Reshaping a nanobody against a Tir chaperone family protein

An aspartate sits on a loop of the target, a bacterial Tir chaperone family protein, and the starting nanobody surrounds it with serines and a lysine. Beside it lie strands bearing leucines and tyrosines, edged by more acidic residues.

Target sequence: MVNDYLRRFASASELDVSPLDEDGYAEVSRGSAKVGVNVLEEHGVLLLLSRIMDVPKEEREGFYRRLLELNFLVTSDAAFAIDRDRDAVYLRAHRRLSGLDYEEFEDLLGKVAEVADEWDDRLAELFPRD

Starting nanobody: QVQLVESGGGLVQAGGSLRLSCAASGSISSSYFMGWYRQAPGKQRELVAAIFLGAIITYADSVKGRFTLSRDNAKNTVYLQMNSLKPEDTAVYYCNVLKMRRYWGQGTQVTVSS

Backbone model:
């Protein structure tokens, strides 16, 4: 049960973790980062999303290149991606719920939170919006 | 925040057709999924049809071949064409979109008389 995994994760990590709501949604906060946890039982999917920043107006080619480099080296089983509807960068991961154990859940959620927290500020410093 | 407004429900005879629309308050072209659920009285809400990852369309077995899901990204609208309607299709139909999290519409009643 993902709600039990979230409780165990909160206890082990000492991060702020909300319980799952009636839509199967919870949030995990690490520093400046918020990771949305979506449990989509009817689809058998765990989806993790963390909004990182708006795409900057300038130096976009360099910005996109840096995102691709980070996806190669840093994000492990997650990836930076652009939501074109909001012109914003997200860090995104998903897994099948089938066969998911706590250790895999902990590793994935912890990594997404860690990368999001580290890189939301770093990317904004390298590519200021204004 | 995404607001969803369903329309197109109503009363129809078995064998008939209806087209449901779900208008979104903002762009939904890159949503993780968007689609339709339904809930009959005394039953759990169930998936009817959804578009995943912008391209993959899934239908419940009970509606395959009769219902068609489509979208118009320019109008931020998702459609459900329901043909060959049966009394068991009677339910409140809800639009659902997942961006950062799920957003639901208020629902539109579909009633199919025998």
């Amino acid at each position: 049960m993902v709600n039990d995994y979230l409780r165990r994760f909160a206890s082990a990590s000492e991060l702020d973790v909300s319980p799952l709501d009636e839509d199967g949604y919870a949030e995990v906060s690490r520093g400046s980062a918020k990771v949305g946890v979506n449990v989509l039982e009817e689809h058998g999917v765990l989806l993790l999303l963390s909004r990182i920043m708006d795409v900057p107006k300038e130096e976009r080619e360099g910005f996109y290149r840096r995102l691709l480099e980070l996806n190669f080296l840093v994000t492990s089983d997650a990836a930076f991606a652009i939501d074109r509807d909001r012109d914003a960068v997200y860090l995104r991961a998903h897994r099948r719920l089938s066969g998911l154990d706590y250790e895999e859940f902990e590793d994935l959620l912890g990594k997404v939170a860690e990368v999001a927290d580290e890189w939301d500020d770093r990317l904004a410093e390298l590519f200021p919006r204004d | 925040q995404v607001q969803l407004v369903e329309s197109g429900g109503g009363l129809v005879q078995a064998g008939g057709s209806l087209r449901l629309s779900c208008a979104a308050s903002g762009s939904i072209s890159s949503s993780y999924f968007m689609g339709w659920y339904r809930q009959a009285p005394g039953k759990q809400r169930e998936l009817v049809a959804a578009i995943f990852l912008g391209a993959i369309i899934t239908y419940a077995d009970s509606v395959k071949g009769r219902f068609t899901l489509s979208r118009d990204n320019a109008k931020n609208t998702v459609y459900l064409q329901m043909n060959s309607l049966k009394p068991e299709d009677t339910a409140v139909y809800y639009c659902n979109v997942l961006k950062m999290r799920r957003y639901w519409g208020q629902g539109t009643q579909v009633t199919v008389s025998s």

Every structure and every change in binding described here comes from computation, not measurement. Residues are numbered sequentially along each chain, rather than by an antibody convention.

That aspartate is the target's D85, met by the binder's S27, S29 and S30 in CDR1 and K99 in CDR3. The binder's Y32, F33, L98 and M100 cover the strand surface around target L40, L47 and L49, while its Y37 and R102 reach target E42 on a helix. Each design is made from the best one so far, the baseline, and compared with it.

Design 1. The substitution is I to V at position 28 in CDR1, where the isoleucine only grazes target D85. In terms of predicted binding, it leaves the nanobody on par with the baseline and is not kept. Valine grazes D85 too, so the missing methyl group probably contributes little to the interface.

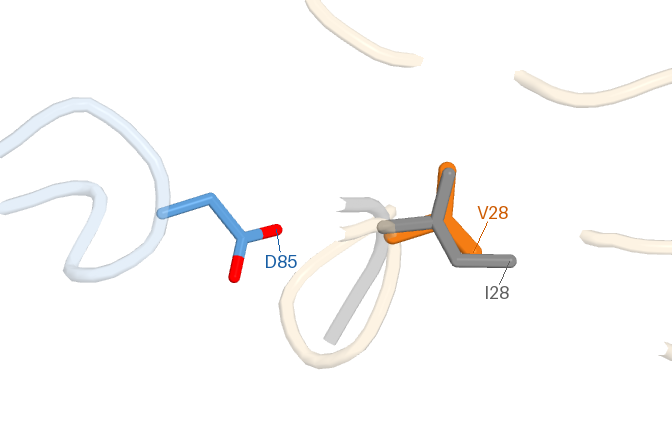
I to V at position 28 beside target D85, with the old side chain in gray, the new one in orange and the target in blue. Each close-up shows one of several predicted models, with close polar atoms joined by dashes; the text follows the consensus of the predictions, so the two can differ.

Design 2. This design combines F to Y at position 33 in CDR1 with R to G at position 102 in CDR3. F33 rests on target L40, and R102 forms a salt bridge with target E42. Summed up briefly, the prediction is far worse, and the baseline stands. The model cannot place this binder reliably. Glycine gives up a charge pair and may loosen the loop, while tyrosine brings a hydroxyl toward a hydrophobic contact; either or both could be responsible.

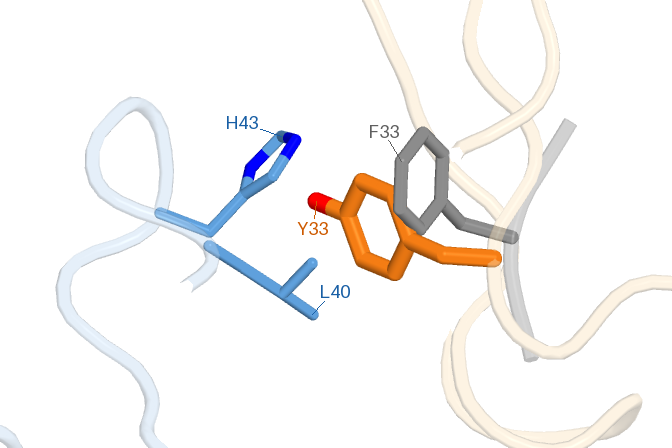
F to Y at position 33, with target L40 and H43.

Design 3. Next come S to G at position 27 in CDR1 and R to I at position 101 in CDR3. S27 hydrogen-bonds to target D85, and R101 lies against target Y25. Predicted binding is sharply down against the baseline, so both are dropped. No dependable arrangement of the complex emerges. Losing a hydroxyl and a positive charge plausibly hurts on this acidic surface, though the two effects cannot be separated.

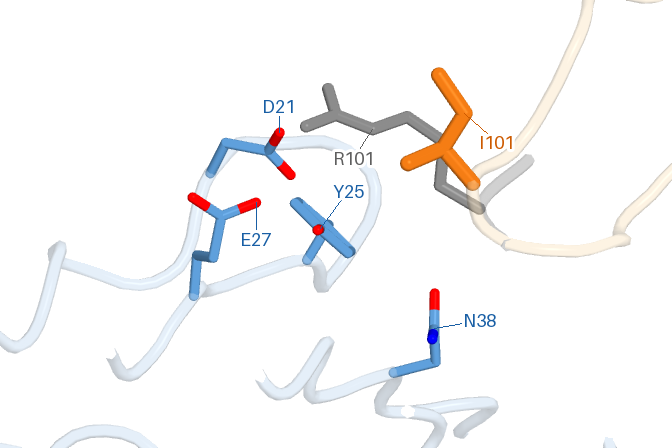
R to I at position 101, with target D21, Y25, E27 and N38.

Design 4. The substitutions are S to T at position 29 in CDR1 and L to Y at position 53 in CDR2. S29 hydrogen-bonds to target R84 and D85, with a backbone bond to D85 as well, while L53 just brushes target R92. With both introduced, the modelled affinity holds steady, and the baseline is unchanged. T29 makes the same bonds as serine, presumably because it retains the hydroxyl, and Y53 finds no consistent partner.

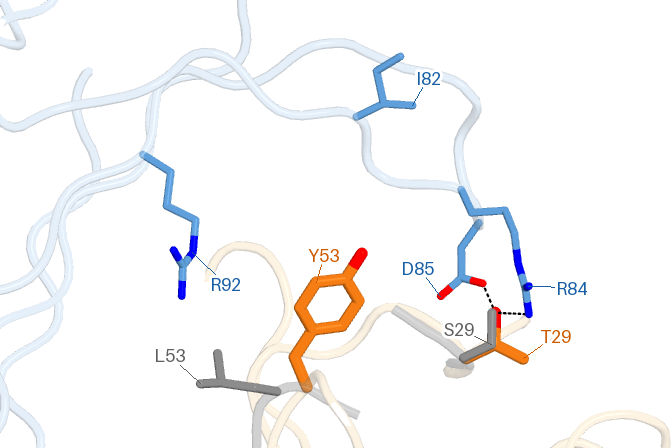
S to T at position 29 and L to Y at position 53, with target R84, D85 and R92.

Design 5. Here S to R at position 30 in CDR1 accompanies R to T at position 101. S30 hydrogen-bonds to target D83 and D85, and R101 leans on target Y25. The variant's predicted affinity sinks far below the baseline, and it is set aside. Its position on the target is uncertain. Arginine may be too large for the serine's niche despite its complementary charge, or the loss of R101, shared with design 3, may be the cause.

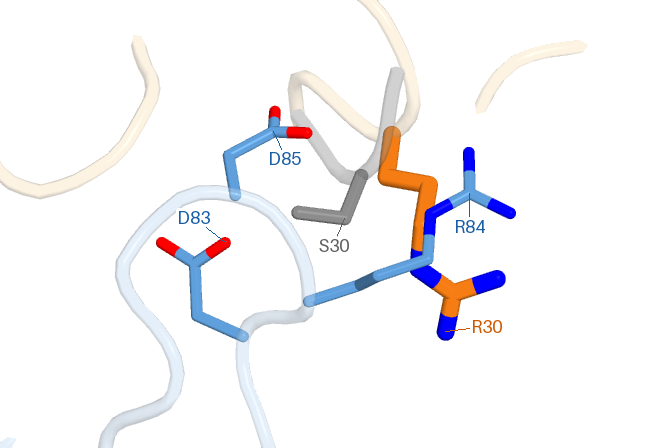
S to R at position 30, with target D83, R84 and D85.

Design 6. L to D at position 53 replaces the CDR2 leucine that lightly touches target R92. For binding, this is expected to put the nanobody on par with the baseline, which stays. The aspartate forms a salt bridge with R92. A charge pair at the edge of an interface may gain no more than it costs to pull both partners away from water.

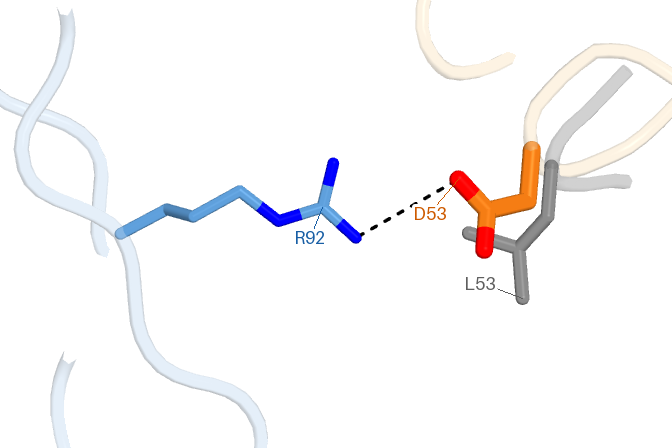
L to D at position 53, with target R92.

Design 7. F to Q at position 52 replaces a CDR2 ring that sits against H43 on the target's helix. In a word, the predicted effect is neutral, and the substitution is not adopted. Glutamine makes no lasting contact, and binder L98 loses touch with target L47. Neither lost contact appears essential.

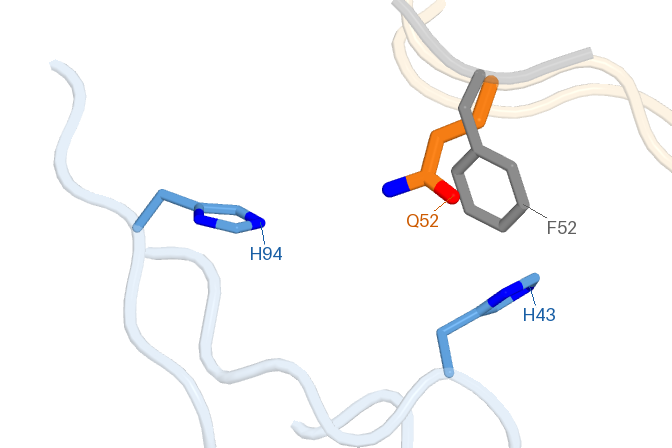
F to Q at position 52, with target H43 and H94.

Design 8. CDR1 receives I to R at position 28 and S to H at position 30. I28 skims target D85, while S30 hydrogen-bonds to target D83 and D85. Computed binding is flat against the baseline, and neither is kept. R28 only just reaches target D85 and D87. H30 lies against target D83 and R84 without the serine's bonds, and binder S29 loses a hydrogen bond to D85. The new packing may offset those losses.

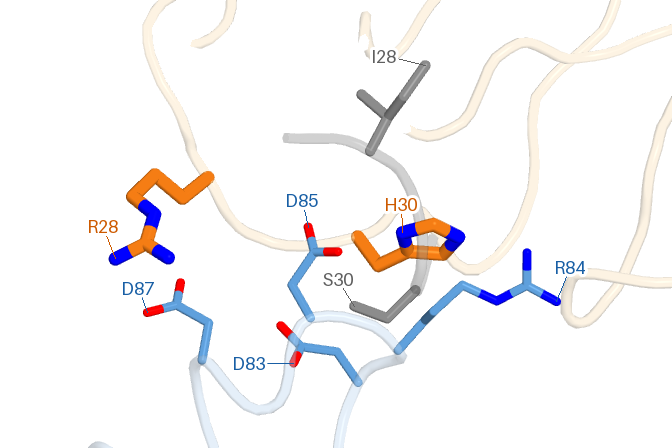
S to H at position 30 and I to R at position 28, with target D83, R84, D85 and D87 and the old binder laid onto the new pose.

Design 9. L to Y at position 98 changes a CDR3 residue nestled among N38, L40 and L47 on the target's strands. With tyrosine introduced, the predicted affinity falls steeply, and the baseline remains. The model finds no convincing way to seat the binder. The likely reason is that a long, rigid ring with a polar tip does not fit the leucine's space.

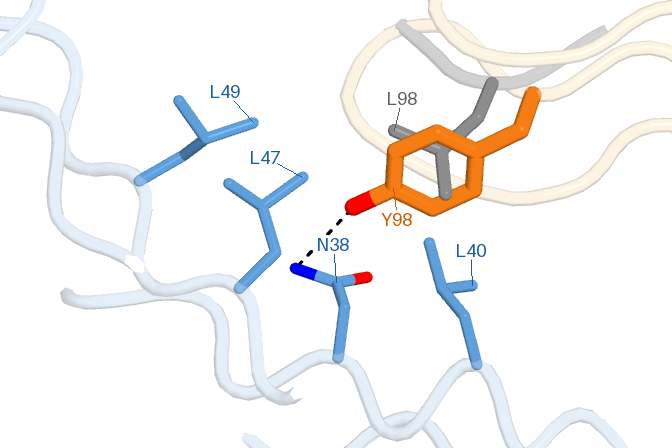
L to Y at position 98, with target N38, L40, L47 and L49.

Design 10. S to H at position 30 now appears alone, replacing the serine that bonds to target D83 and D85. This variant's affinity is predicted to sink below the baseline, so it is discarded. The complex is too uncertain for contacts to be read, but losing the serine's bonds is a plausible cost. By comparison, R28 seems to compensate for the same histidine in design 8, perhaps through attraction to the acidic loop, although its faint contacts do not establish that.

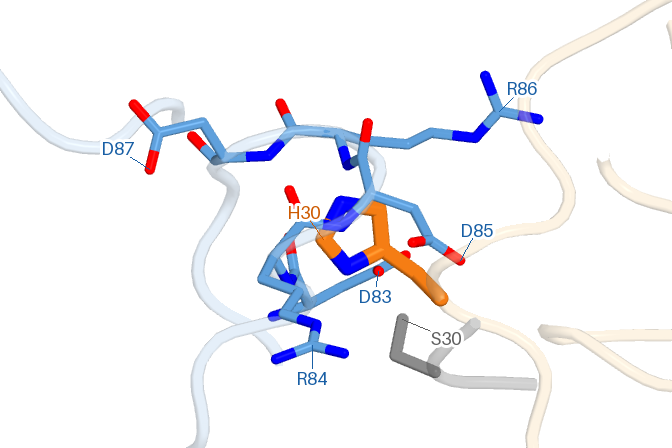
S to H at position 30, with target residues D83 through D87 and the variant laid onto the earlier design's pose.

Design 11. CDR2 receives F to K at position 52 and L to Y at position 53. F52 rests against target H43, and L53 brushes target R92. In terms of predicted binding, the pair makes the nanobody superior to the baseline, and both substitutions are carried forward. K52 still lies against H43, while Y53 grazes target V45. The gains appear elsewhere: binder Y32 hydrogen-bonds to target R92, and binder R102 bonds to the backbone of target D23 and touches target L40. This suggests that the binder settles a little differently. Y53 brings no gain in design 4, but K52 is not tested alone, so credit stays with the pair.

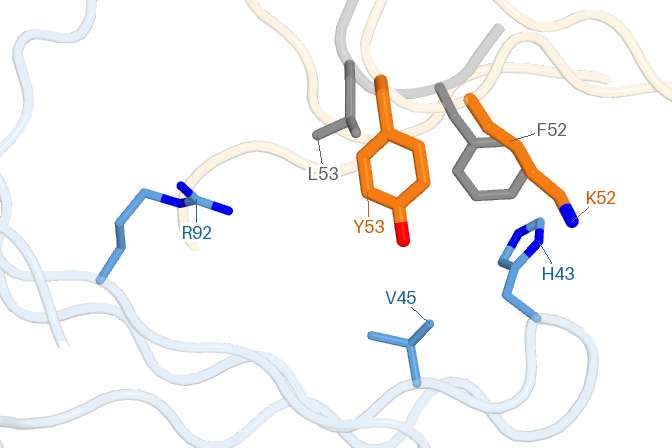
F to K at position 52 and L to Y at position 53, with target H43, V45 and R92.

Design 12. L to I at position 98 alters the CDR3 leucine that contacts target N38, L40 and L47. In a word, the prediction is better, and this design becomes the baseline. I98 touches only L40, and binder Y37 and K52 lose their contacts with target H43. In this complex, binder Y53 engages target H94, and binder R101 forms salt bridges with target D21 and D23. The contacts at position 98 do not explain the gain, but isoleucine branches nearer the backbone and may let the surrounding loops sit more favorably.

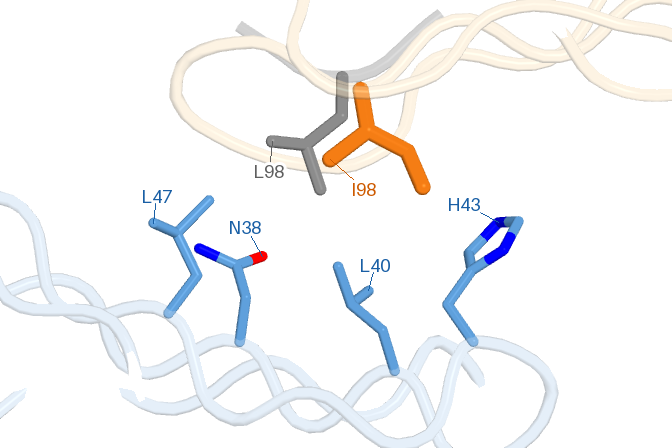
L to I at position 98, with target N38, L40, H43 and L47.

Design 13. F to Y at position 33 adds a hydroxyl to the CDR1 ring that now lies against target L40 and H43. Predicted binding is down against the baseline, so phenylalanine stays. Y33 keeps both contacts, but binder Y53 loses its hydrogen bond and packing with target H94. The hydroxyl probably disturbs that neighboring arrangement. The larger drop in design 2 hints that removing R102 also matters there, although the baselines differ.

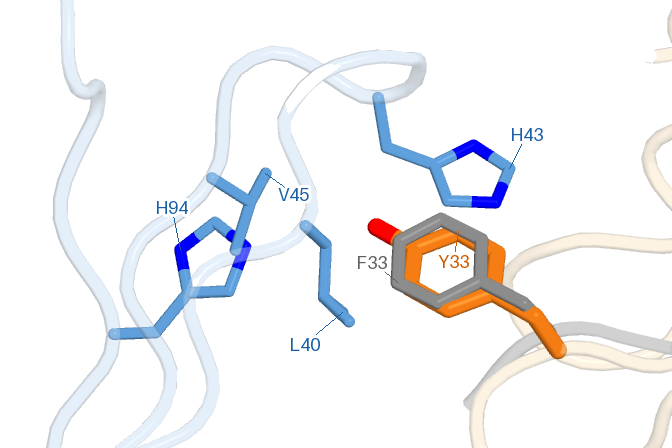
F to Y at position 33, with target L40, H43, V45 and H94.

Design 14. This design pairs S to D at position 29 with R to L at position 102. S29 bonds to target R84 and D85, while R102 bridges to target E42, bonds to the backbone of D23 and touches L40. With these introduced, the modelled affinity falls a long way, and neither is retained. No trustworthy complex results. Aspartate may be repelled by D85, and leucine cannot supply arginine's polar bonds, so both are suspects.

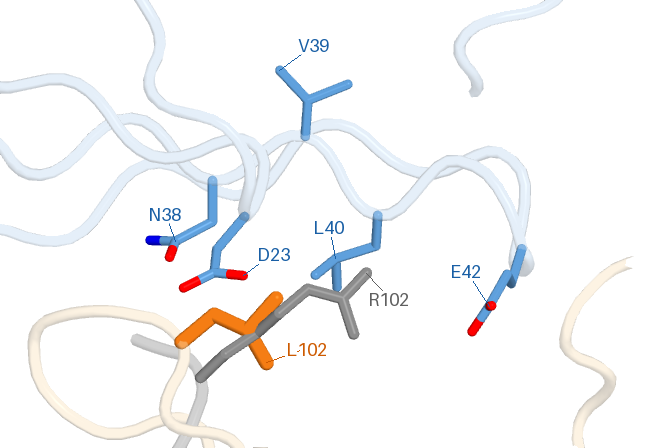
R to L at position 102, with target D23, L40 and E42.

Design 15. S to R at position 29 comes with A to H at position 50 in CDR2. S29 bonds to target R84 and D85, and A50 scarcely reaches target H43. The variant's expected affinity sinks far below the baseline, which is kept. R29 retains the backbone bond and forms a salt bridge with D85, but it also sits near the positive R84. H50 presses against H43, and binder R102 loses its bond to the backbone of target D23. Charge repulsion, crowding near the helix, or both may outweigh the added contacts.

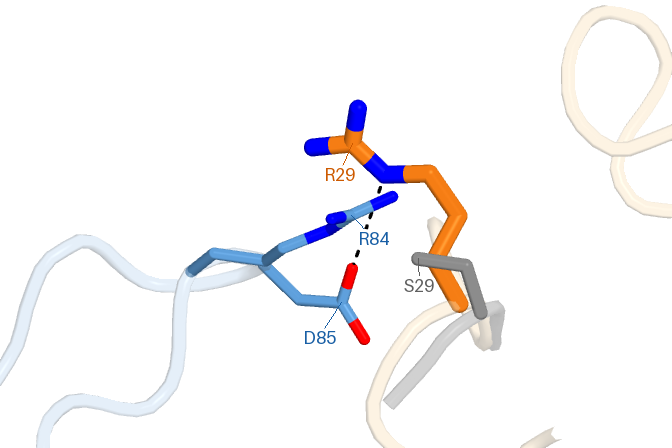
S to R at position 29, with target R84 and D85.

The best overall is design 12: QVQLVESGGGLVQAGGSLRLSCAASGSISSSYFMGWYRQAPGKQRELVAAIKYGAIITYADSVKGRFTLSRDNAKNTVYLQMNSLKPEDTAVYYCNVIKMRRYWGQGTQVTVSS

It carries F to K at position 52, L to Y at position 53 and L to I at position 98. Its predicted binding is far better than that of the starting nanobody, and its interface is modelled with moderate confidence.

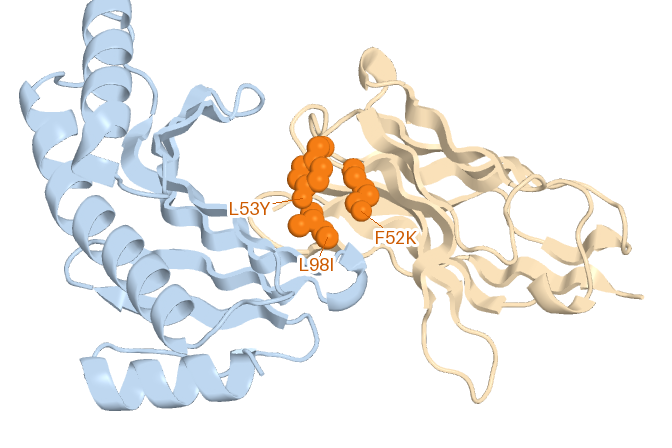
The whole final complex, with the target in pale blue, the binder in pale orange and the side chains that differ from the start as orange spheres.

At the target's D83, R84 and D85, the predictions favor small hydrogen-bonding side chains at binder positions 27, 29 and 30, alongside the salt bridges of K99, which is never varied. Threonine appears acceptable at 29. Designs with a charge at 29, arginine at 30 or glycine at 27 fare poorly, though each carries a second substitution, and histidine at 30 is unfavorable on its own.

Over the strands around target L40, they favor hydrophobic side chains of closely matched shape: phenylalanine at binder position 33 and isoleucine at 98, with tyrosine best avoided at both. Binder Y32 and M100 also cover this surface, but alternatives are untested. Toward target D21, D23 and E42, the predictions favor keeping the binder's arginines at 101 and 102, since every paired substitution that removes one does far worse.

Binder positions 52 and 53 are the most accommodating, and lysine with tyrosine is the favored combination there. A new salt bridge alone is no assurance of better predicted binding; the gains against this target come with substitutions that appear to improve how the rest of the binder sits.